Engineer: The target is ferrous iron transport protein A from a Deltaproteobacteria bacterium, possibly just one domain of it: MPPLSTLPAGESGEIAAINADHHTISRLHSTGFSVQTQVQMIQNTGKGPLIVFVRGTEIALGRREADSIMITGTNSLEEAEK

The starting binder is a nanobody: QVQLQESGGGLEQPGGSLRLSCATSGVFGPNDLMGWYRQAPGKQRELVATFDSDGDTNYADFVEGRFTISRDNAKNTVYLQMNGLRPEDTAVYYCHAVIEPGGSGFFDQYWGQGTQVTVSS

Predicted starting complex, target first:
């Protein structure tokens, strides 16, 4: 499972796991990152913070935190085909 | 809490130049990201340029080498030098900052009010 930090801009995925300490997991949950939640990458320049769309809100997230969030089902359009 | 104030927009002729400024109310840290976005009427907001804490820049393809983003750390000001202006560059330009409060690993986003750039056809 690739980390969220590798998701290219314009692509989406589903959060499969969060591999972090309890404090970080609690902060991520309160921000809207939880297992089974859909996330779309808005801005990922390859370094520095990312901007993602999650639960109806754009969230800026550090790369270290994004490295702890594991993603499945990635594609640019999870669309009409399903 | 960061405040962003844009200036430098205006009306220009095709081929002309403008320099946009974004004054910031604070000092940016090692993980912060600054940038410029634009939005034309009836279009989606689009990224123009970014400047990261390492001094690396990134530009949208439509810039085609005509714009340069820079930062003056002593003045806490970010610039967008716009050369070779075209009518399609007409839009509201927004300064954007992504800031990590207290080293938390979580970031806040800040937007300026926008400055209008108009290039006559």
């Amino acid at each position: 499972m690739p980390p969220l930090s590798t998701l290219p801009a314009g692509e989406s995925g589903e959060i499969a796991a969060i591999n972090a300490d309890h404090h970080t997991i609690s902060r991520l949950h309160s921000t809207g990152f939880s297992v089974q939640t859909q996330v779309q990458m808005i801005q990922n320049t390859g370094k520095g913070p990312l901007i993602v769309f999650v639960r109806g809100t754009e969230i800026a997230l550090g790369r270290r935190e994004a490295d702890s969030i594991m993603i499945t089902g990635t594609n640019s359009l999870e669309e009409a085909e399903k | 809490q960061v405040q962003l104030q844009e200036s430098g927009g205006g009306l220009e002729q095709p081929g002309g130049s403008l320099r946009l400024s974004c004054a910031t109310s604070g000092v940016f840290g090692p993980n912060d990201l600054m940038g410029w976005y634009r939005q034309a009427p009836g279009k989606q907001r689009e990224l123009v340029a970014t400047f990261d804490s390492d001094g690396d820049t990134n530009y949208a393809d439509f810039v085609e080498g005509r714009f340069t983003i820079s930062r003056d750390n002593a003045k806490n000001t970010v610039y967008l030098q716009m050369n070779g202006l075209r009518p399609e560059d007409t839009a509201v330009y927004y300064c954007h900052a992504v800031i990590e409060p207290g080293g938390s690993g979580f970031f806040d986003q800040y937007w300026g009010q926008g400055t209008q750039v108009t290039v006559s056809s």

Where is the site?

Analyst: It spans the target's helix residues R27, L28, T31 and E65, strand residues Q43, I51 and E58 through L61, and loop residues F33, T45, K47, G48, P49 and G62. Numbering runs sequentially along each chain, without an antibody scheme. Every structure and binding effect here is computed rather than measured. The starting nanobody, our first template, has no reliably predicted placement on the target.

Engineer: What does N58S+V98L+F107H do?

Analyst: These edits fall in the binder's CDR2 (58) and CDR3 (98 and 107), with no dependable contacts beforehand. Predicted affinity is about the same. The mutant's placement is also uncertain, and the template stays.

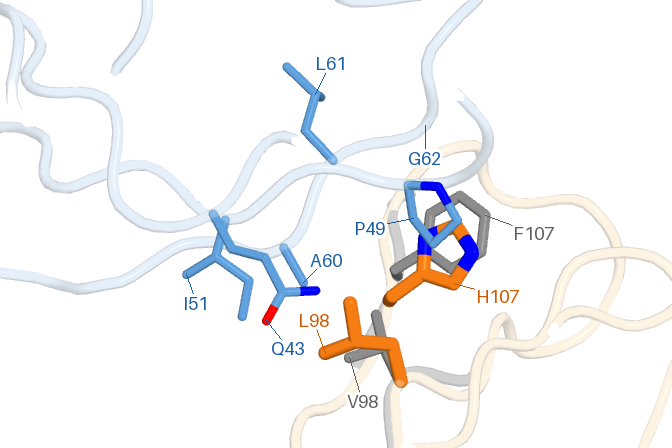
F107H and V98L near target Q43, P49, I51 and A60 through G62, with old side chains gray, new ones orange and target residues blue. In every panel, a dashed line is a polar contact in that particular model; the discussion ignores those that don't recur across predictions.

Engineer: What about L33Q, in CDR1?

Analyst: L33 has no assignable partners. The mutant is predicted to bind better and becomes the template. A definite pose emerges, in which Q33 hydrogen-bonds to target Q43 and rests against target P49. Glutamine's amide offers a bond that leucine cannot make, which probably helps fix the nanobody's orientation.

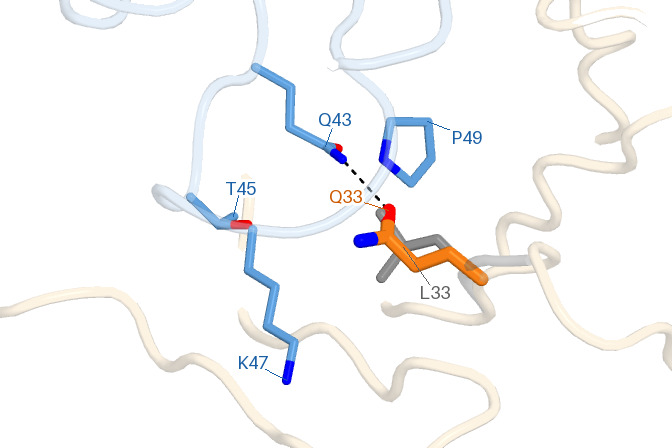
L33Q with target Q43, T45, K47 and P49.

Engineer: With Q33 in place, how does T50N fare?

Analyst: T50, in CDR2, only grazes target Q43 and T45. Predicted affinity falls sharply, and the pose becomes uncertain. Such light contacts don't explain the drop, though threonine's branched shape may support the nanobody's own structure.

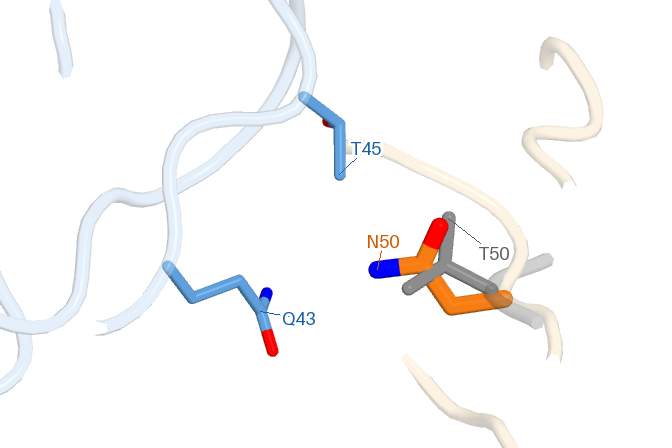
T50N overlaid on the template's pose, beside target Q43 and T45.

Engineer: And F107Q, in CDR3?

Analyst: F107 lies against target P49, A60, L61 and G62, and its backbone hydrogen-bonds to that of A60. The edit is strongly disfavored by the calculation. No reliable pose remains, plausibly because a flexible, polar side chain is a poor substitute for a broad ring on this nonpolar patch.

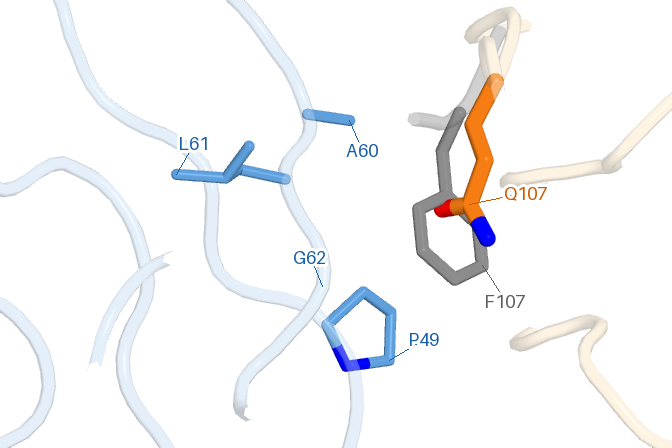
F107Q overlaid on the template's pose, with target P49, A60, L61 and G62.

Engineer: What happens with S104W+F106Y+Q109Y?

Analyst: All are in CDR3. S104 brushes target R27 and E65, F106 contacts target R27, L28, T31 and L61, and Q109 meets target I51 and A60. The mutant is predicted to bind far worse and cannot be placed with confidence. Each side chain grows, so crowding is possible, but no single edit can be blamed.

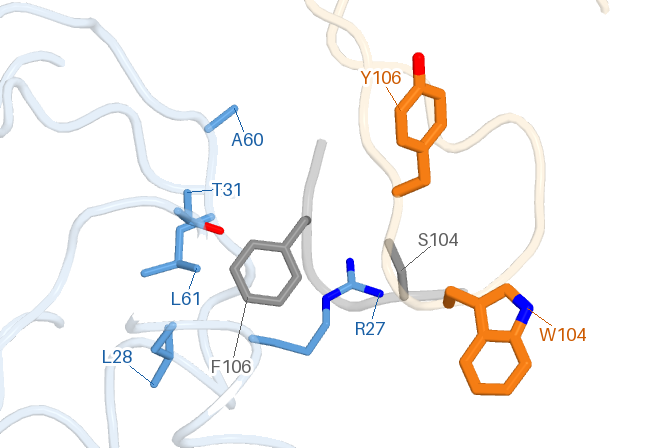
F106Y and S104W overlaid on the template's pose, with target R27, L28, T31, A60 and L61.

Engineer: What does N58S do alone?

Analyst: N58 sits against target T45. Predicted affinity is essentially unchanged, so the template keeps asparagine. Serine makes the same contact, suggesting that the amide is dispensable.

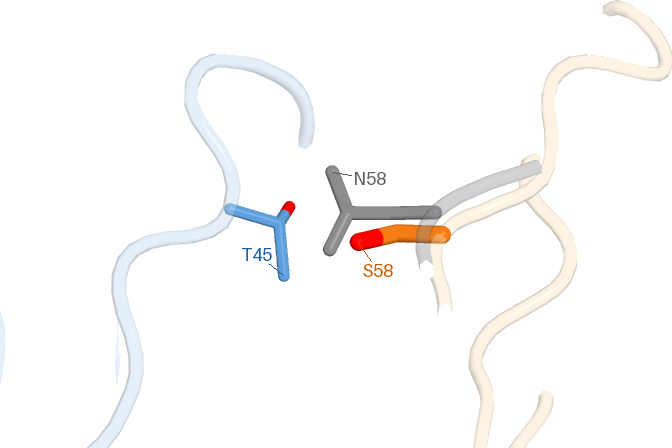
N58S beside target T45.

Engineer: How about N31D+Q33E+V98I?

Analyst: N31, in CDR1, skims target P49. Q33 and V98 both rest on that proline, and Q33 also bonds to target Q43. Predicted affinity is much lower, with no trustworthy pose. Two new carboxylates near a nonpolar residue could be costly to strip of water, and E33 lacks glutamine's hydrogen-bond donor, but the edits' effects cannot be separated.

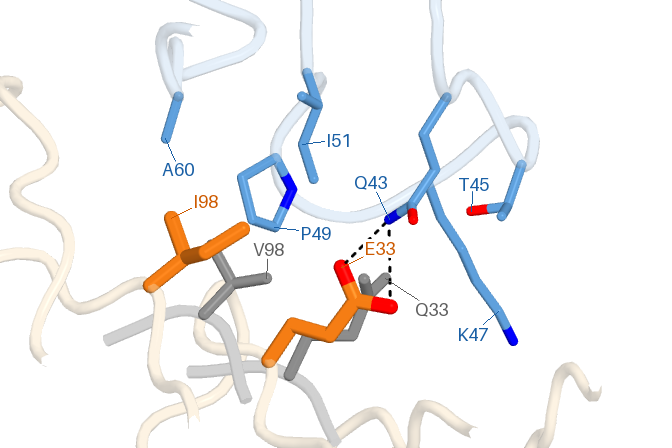
V98I and Q33E with target Q43, T45, K47, P49, I51 and A60.

Engineer: What comes of G105S?

Analyst: G105, in CDR3, makes a backbone-to-backbone hydrogen bond with target G62. The edit is predicted to impair binding. Serine keeps that bond and adds packing and a hydrogen bond with target E65, while the binder's framework L47 loses contact with target Q43. Making room for a side chain may shift the nanobody, costing more than the new bond returns.

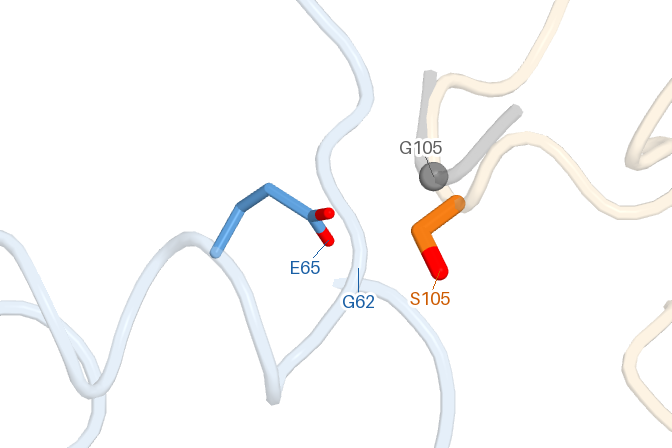
G105S with target G62 and E65.

Engineer: And F107M?

Analyst: This replaces the ring covering target P49 and A60 through G62. Predicted affinity falls, and the placement becomes doubtful. Methionine is nonpolar too, so hydrophobicity alone seems insufficient. A flat, rigid surface probably matters here.

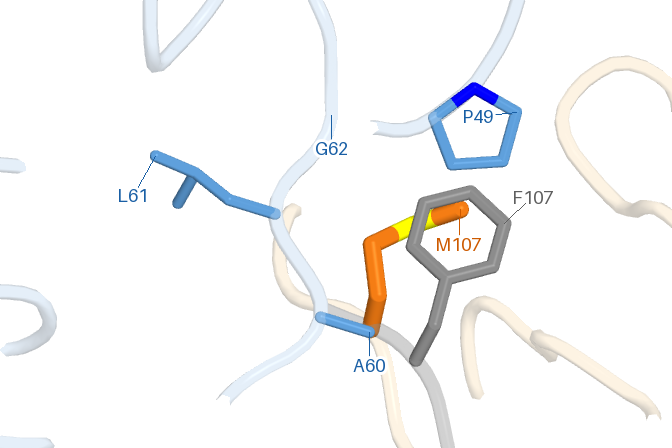
F107M with target P49, A60, L61 and G62.

Engineer: What about T50I+D52L+F107Y?

Analyst: In CDR2, T50 lightly touches target Q43 and T45, and D52 grazes target K47 and G48. F107 covers the patch around target A60. This mutant is predicted to bind worse. I50 and Y107 preserve the earlier contacts and L52 leans on target K47, but binder L47 parts from target Q43. That loss, or removing a negative charge near the lysine, could contribute, though neither is isolated.

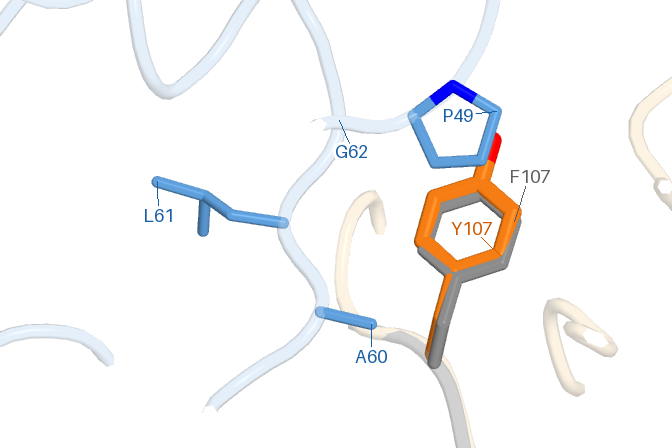
F107Y with target P49, A60, L61 and G62.

Engineer: How does N58L compare with the template?

Analyst: N58's partner is target T45. Leucine is heavily disfavored by the calculation, leaving no dependable pose. Since serine is tolerated, the position seems to suit a small polar residue, perhaps because it stays partly exposed to water.

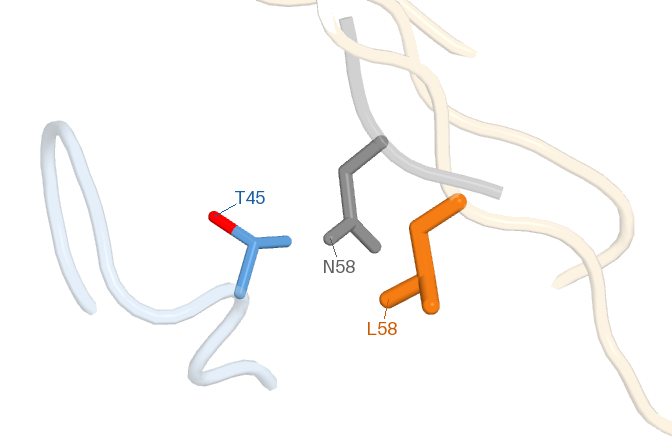
N58L beside target T45.

Engineer: What does N31W do?

Analyst: N31 makes only glancing contact with target P49. Predicted affinity falls steeply, and the model no longer settles on a placement. The original contact doesn't account for this, but a bulky indole might distort CDR1 or its neighboring loops.

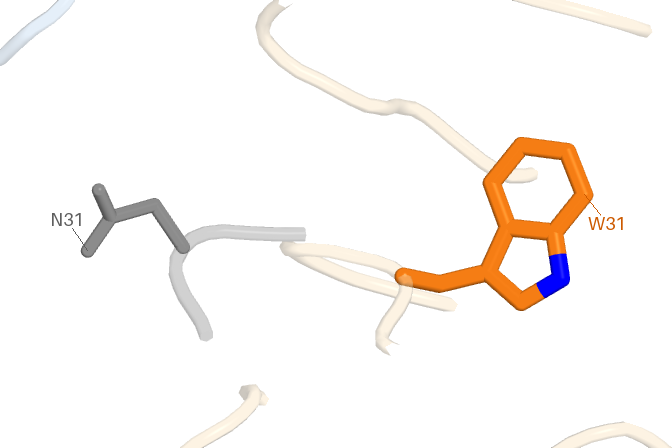
N31W overlaid on the template's pose, with no target residue close enough to draw.

Engineer: And Q33W+G105K+F107I?

Analyst: Q33 bonds to target Q43, G105 to the backbone of target G62, and F107 to that of target A60 while covering the surrounding patch. The combination is predicted to impair binding severely. There is no reliable pose to inspect. Losing the amide, replacing the glycine and removing the ring are all plausible causes.

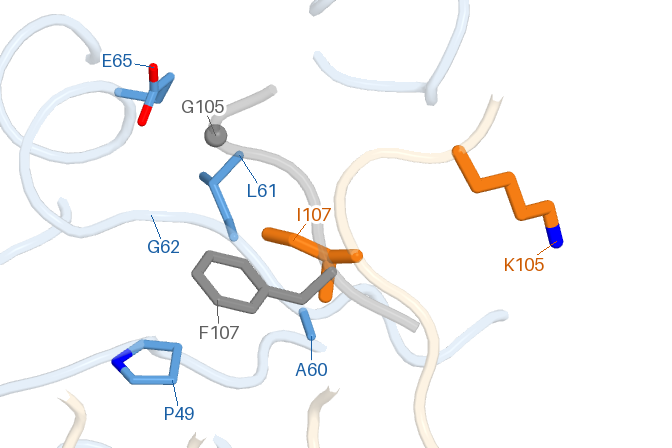
F107I and G105K overlaid on the template's pose, with target P49, A60 through G62 and E65.

Engineer: What is the result for T50Q+D56W+G105H?

Analyst: T50 brushes target Q43 and T45, D56 in CDR2 forms a salt bridge with target K47, and G105 pairs with target G62. Predicted affinity is far lower, and the pose is unresolved. Tryptophan cannot keep the charge pair, and histidine may crowd the glycine's spot, but each edit's share is unknown.

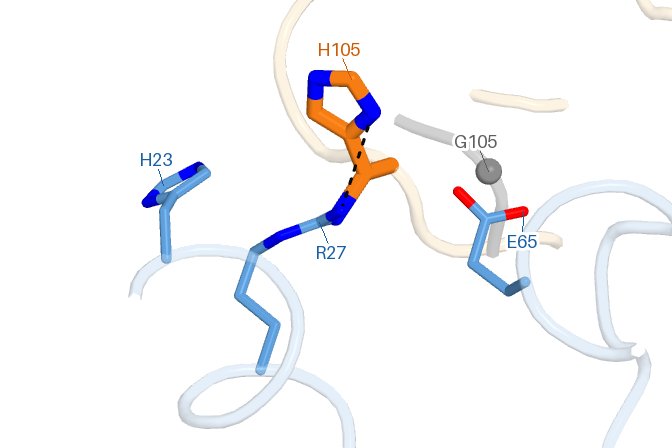
G105H with target H23, R27 and E65.

Engineer: How about S53G+N58S+P101I?

Analyst: N58 touches target T45, whereas S53 in CDR2 and P101 in CDR3 have no consistent target partner. Predicted affinity rises, and all three edits join Q33 in the template. S58 still meets T45, and G53 and I101 gain no steady partner, so contacts don't explain the result. Because N58S alone is neutral, a change in loop shape or flexibility from the other edits is a reasonable guess.

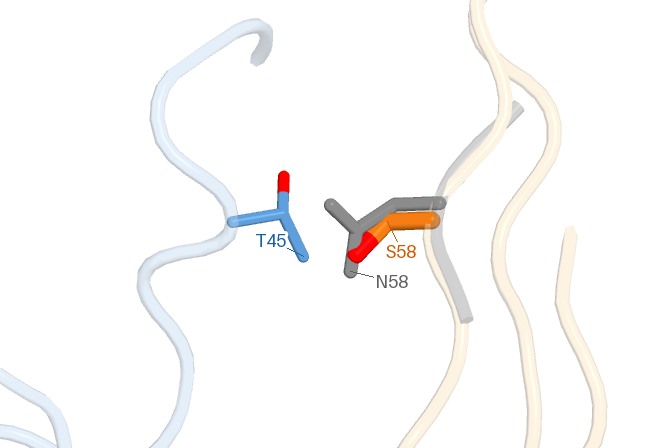
N58S next to target T45.

Engineer: On that template, what does V98I+F106L+F107W do?

Analyst: Here V98 touches target P49, F106 meets target R27, L28 and L61, and F107 covers target P49 and A60 through G62. Predicted affinity holds about level, and the template stays. I98 additionally reaches target I51, while L106 retains only R27. W107 covers the same patch, but the backbone bonds to target A60 and G62 disappear. Gains and losses may be cancelling.

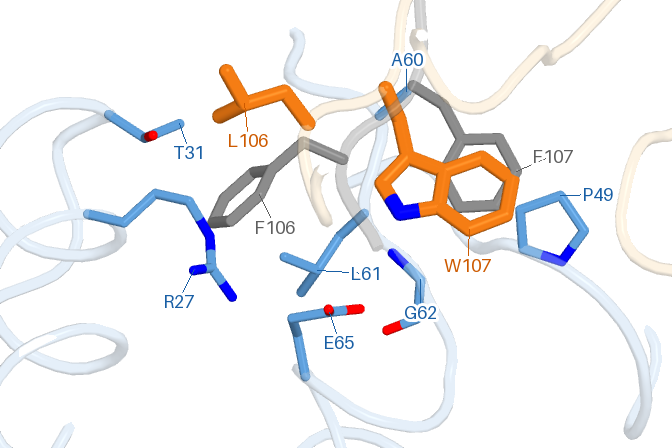
F107W and F106L with target R27, T31, P49, A60 through G62 and E65.

Engineer: And S104G?

Analyst: In this template, S104 has a backbone hydrogen bond with target R27. The mutant is predicted to bind worse. That bond survives, so the contacts offer no explanation. Glycine may loosen CDR3, making the bound shape more costly to adopt.

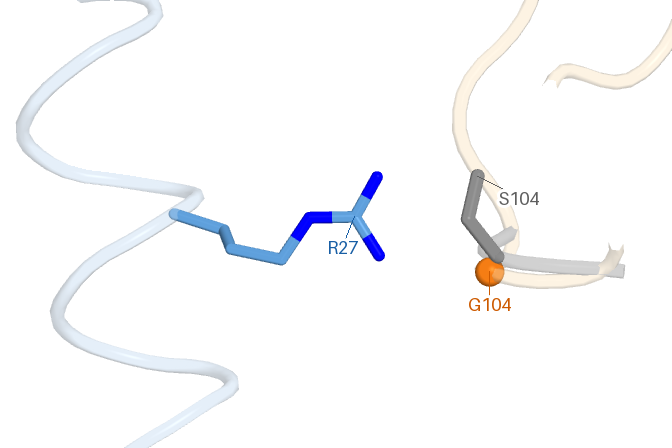
S104G beside target R27.

Engineer: What about V98L by itself?

Analyst: V98 contacts only target P49. Predicted affinity is much higher, and L98 enters the template. Leucine spans target P49, I51 and A60. Meanwhile binder F106 gains target I59, and binder Q109 gives up I51. The longer side chain probably fills nonpolar space that valine cannot reach. Its earlier appearance in N58S+V98L+F107H brings no predicted gain, perhaps because that mutant lacks both Q33 and F107.

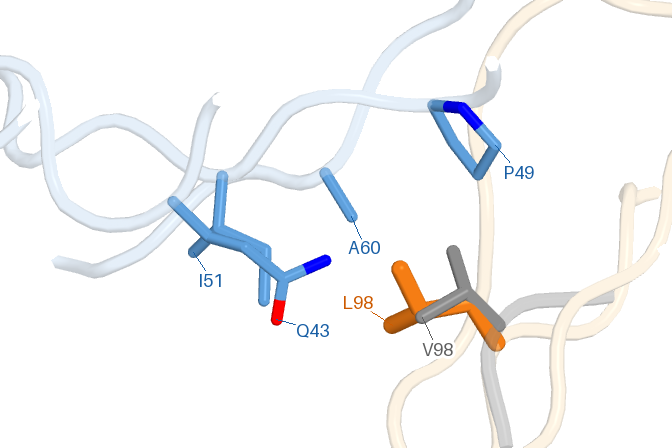
V98L with target Q43, P49, I51 and A60.

Engineer: How does F106Y fare alone?

Analyst: F106 now nestles among target R27, L28, T31, I59 and L61. The edit is disfavored by the calculation. Tyrosine keeps only the T31 contact, suggesting that its hydroxyl fits poorly in this largely nonpolar recess between helix and strand and displaces the ring.

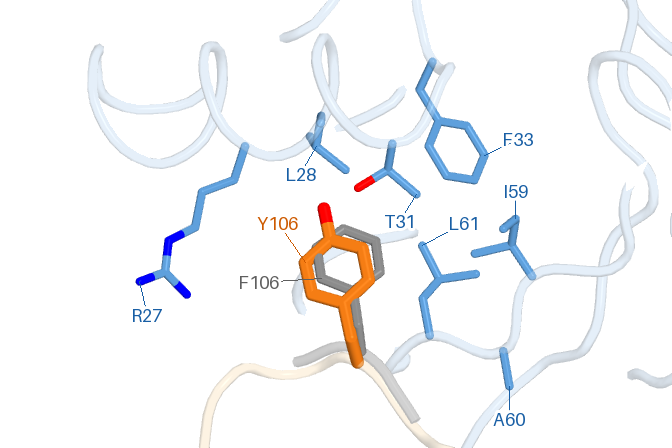
F106Y with target R27, L28, T31, F33 and I59 through L61.

Engineer: Which design comes out best overall?

Analyst: The one carrying L33Q+S53G+N58S+V98L+P101I. It has a confidently modelled interface and is predicted to bind far better than the start. Its sequence is: QVQLQESGGGLEQPGGSLRLSCATSGVFGPNDQMGWYRQAPGKQRELVATFDGDGDTSYADFVEGRFTISRDNAKNTVYLQMNGLRPEDTAVYYCHALIEIGGSGFFDQYWGQGTQVTVSS

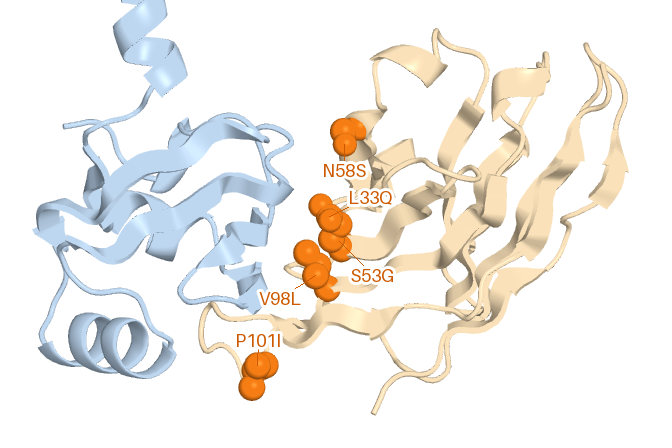
The whole final complex, with the target pale blue, the binder pale orange and side chains that differ from the start as orange spheres.

Engineer: So what does this target want from a binder?

Analyst: The predictions favor a nonpolar core supplied by CDR3. Leucine at 98 covers target P49, I51 and A60, and phenylalanine at 106 fits between the target's helix and strand. An aromatic ring at 107 lies over target P49 and A60 through G62. Phenylalanine is the best-supported choice there, although tyrosine and tryptophan keep that packing in combined mutants. The backbones of G105 and F107 bond to target G62 and A60, respectively.

Around that core, they favor polar partners, especially glutamine at 33, which joins framework Y37 in bonding to target Q43 while framework L47 packs against it. Serine or asparagine at 58 suits target T45. Binder D56 and T57 engage target K47, and Q109 bonds to target E58, though no single edit tests those contacts.

The predictions disfavor glutamine or methionine at 107, an added hydroxyl at 106, serine in place of glycine at 105, and leucine at 58. They also argue for caution where contact is light or runs through the backbone, since N31W, T50N and S104G each lower predicted affinity.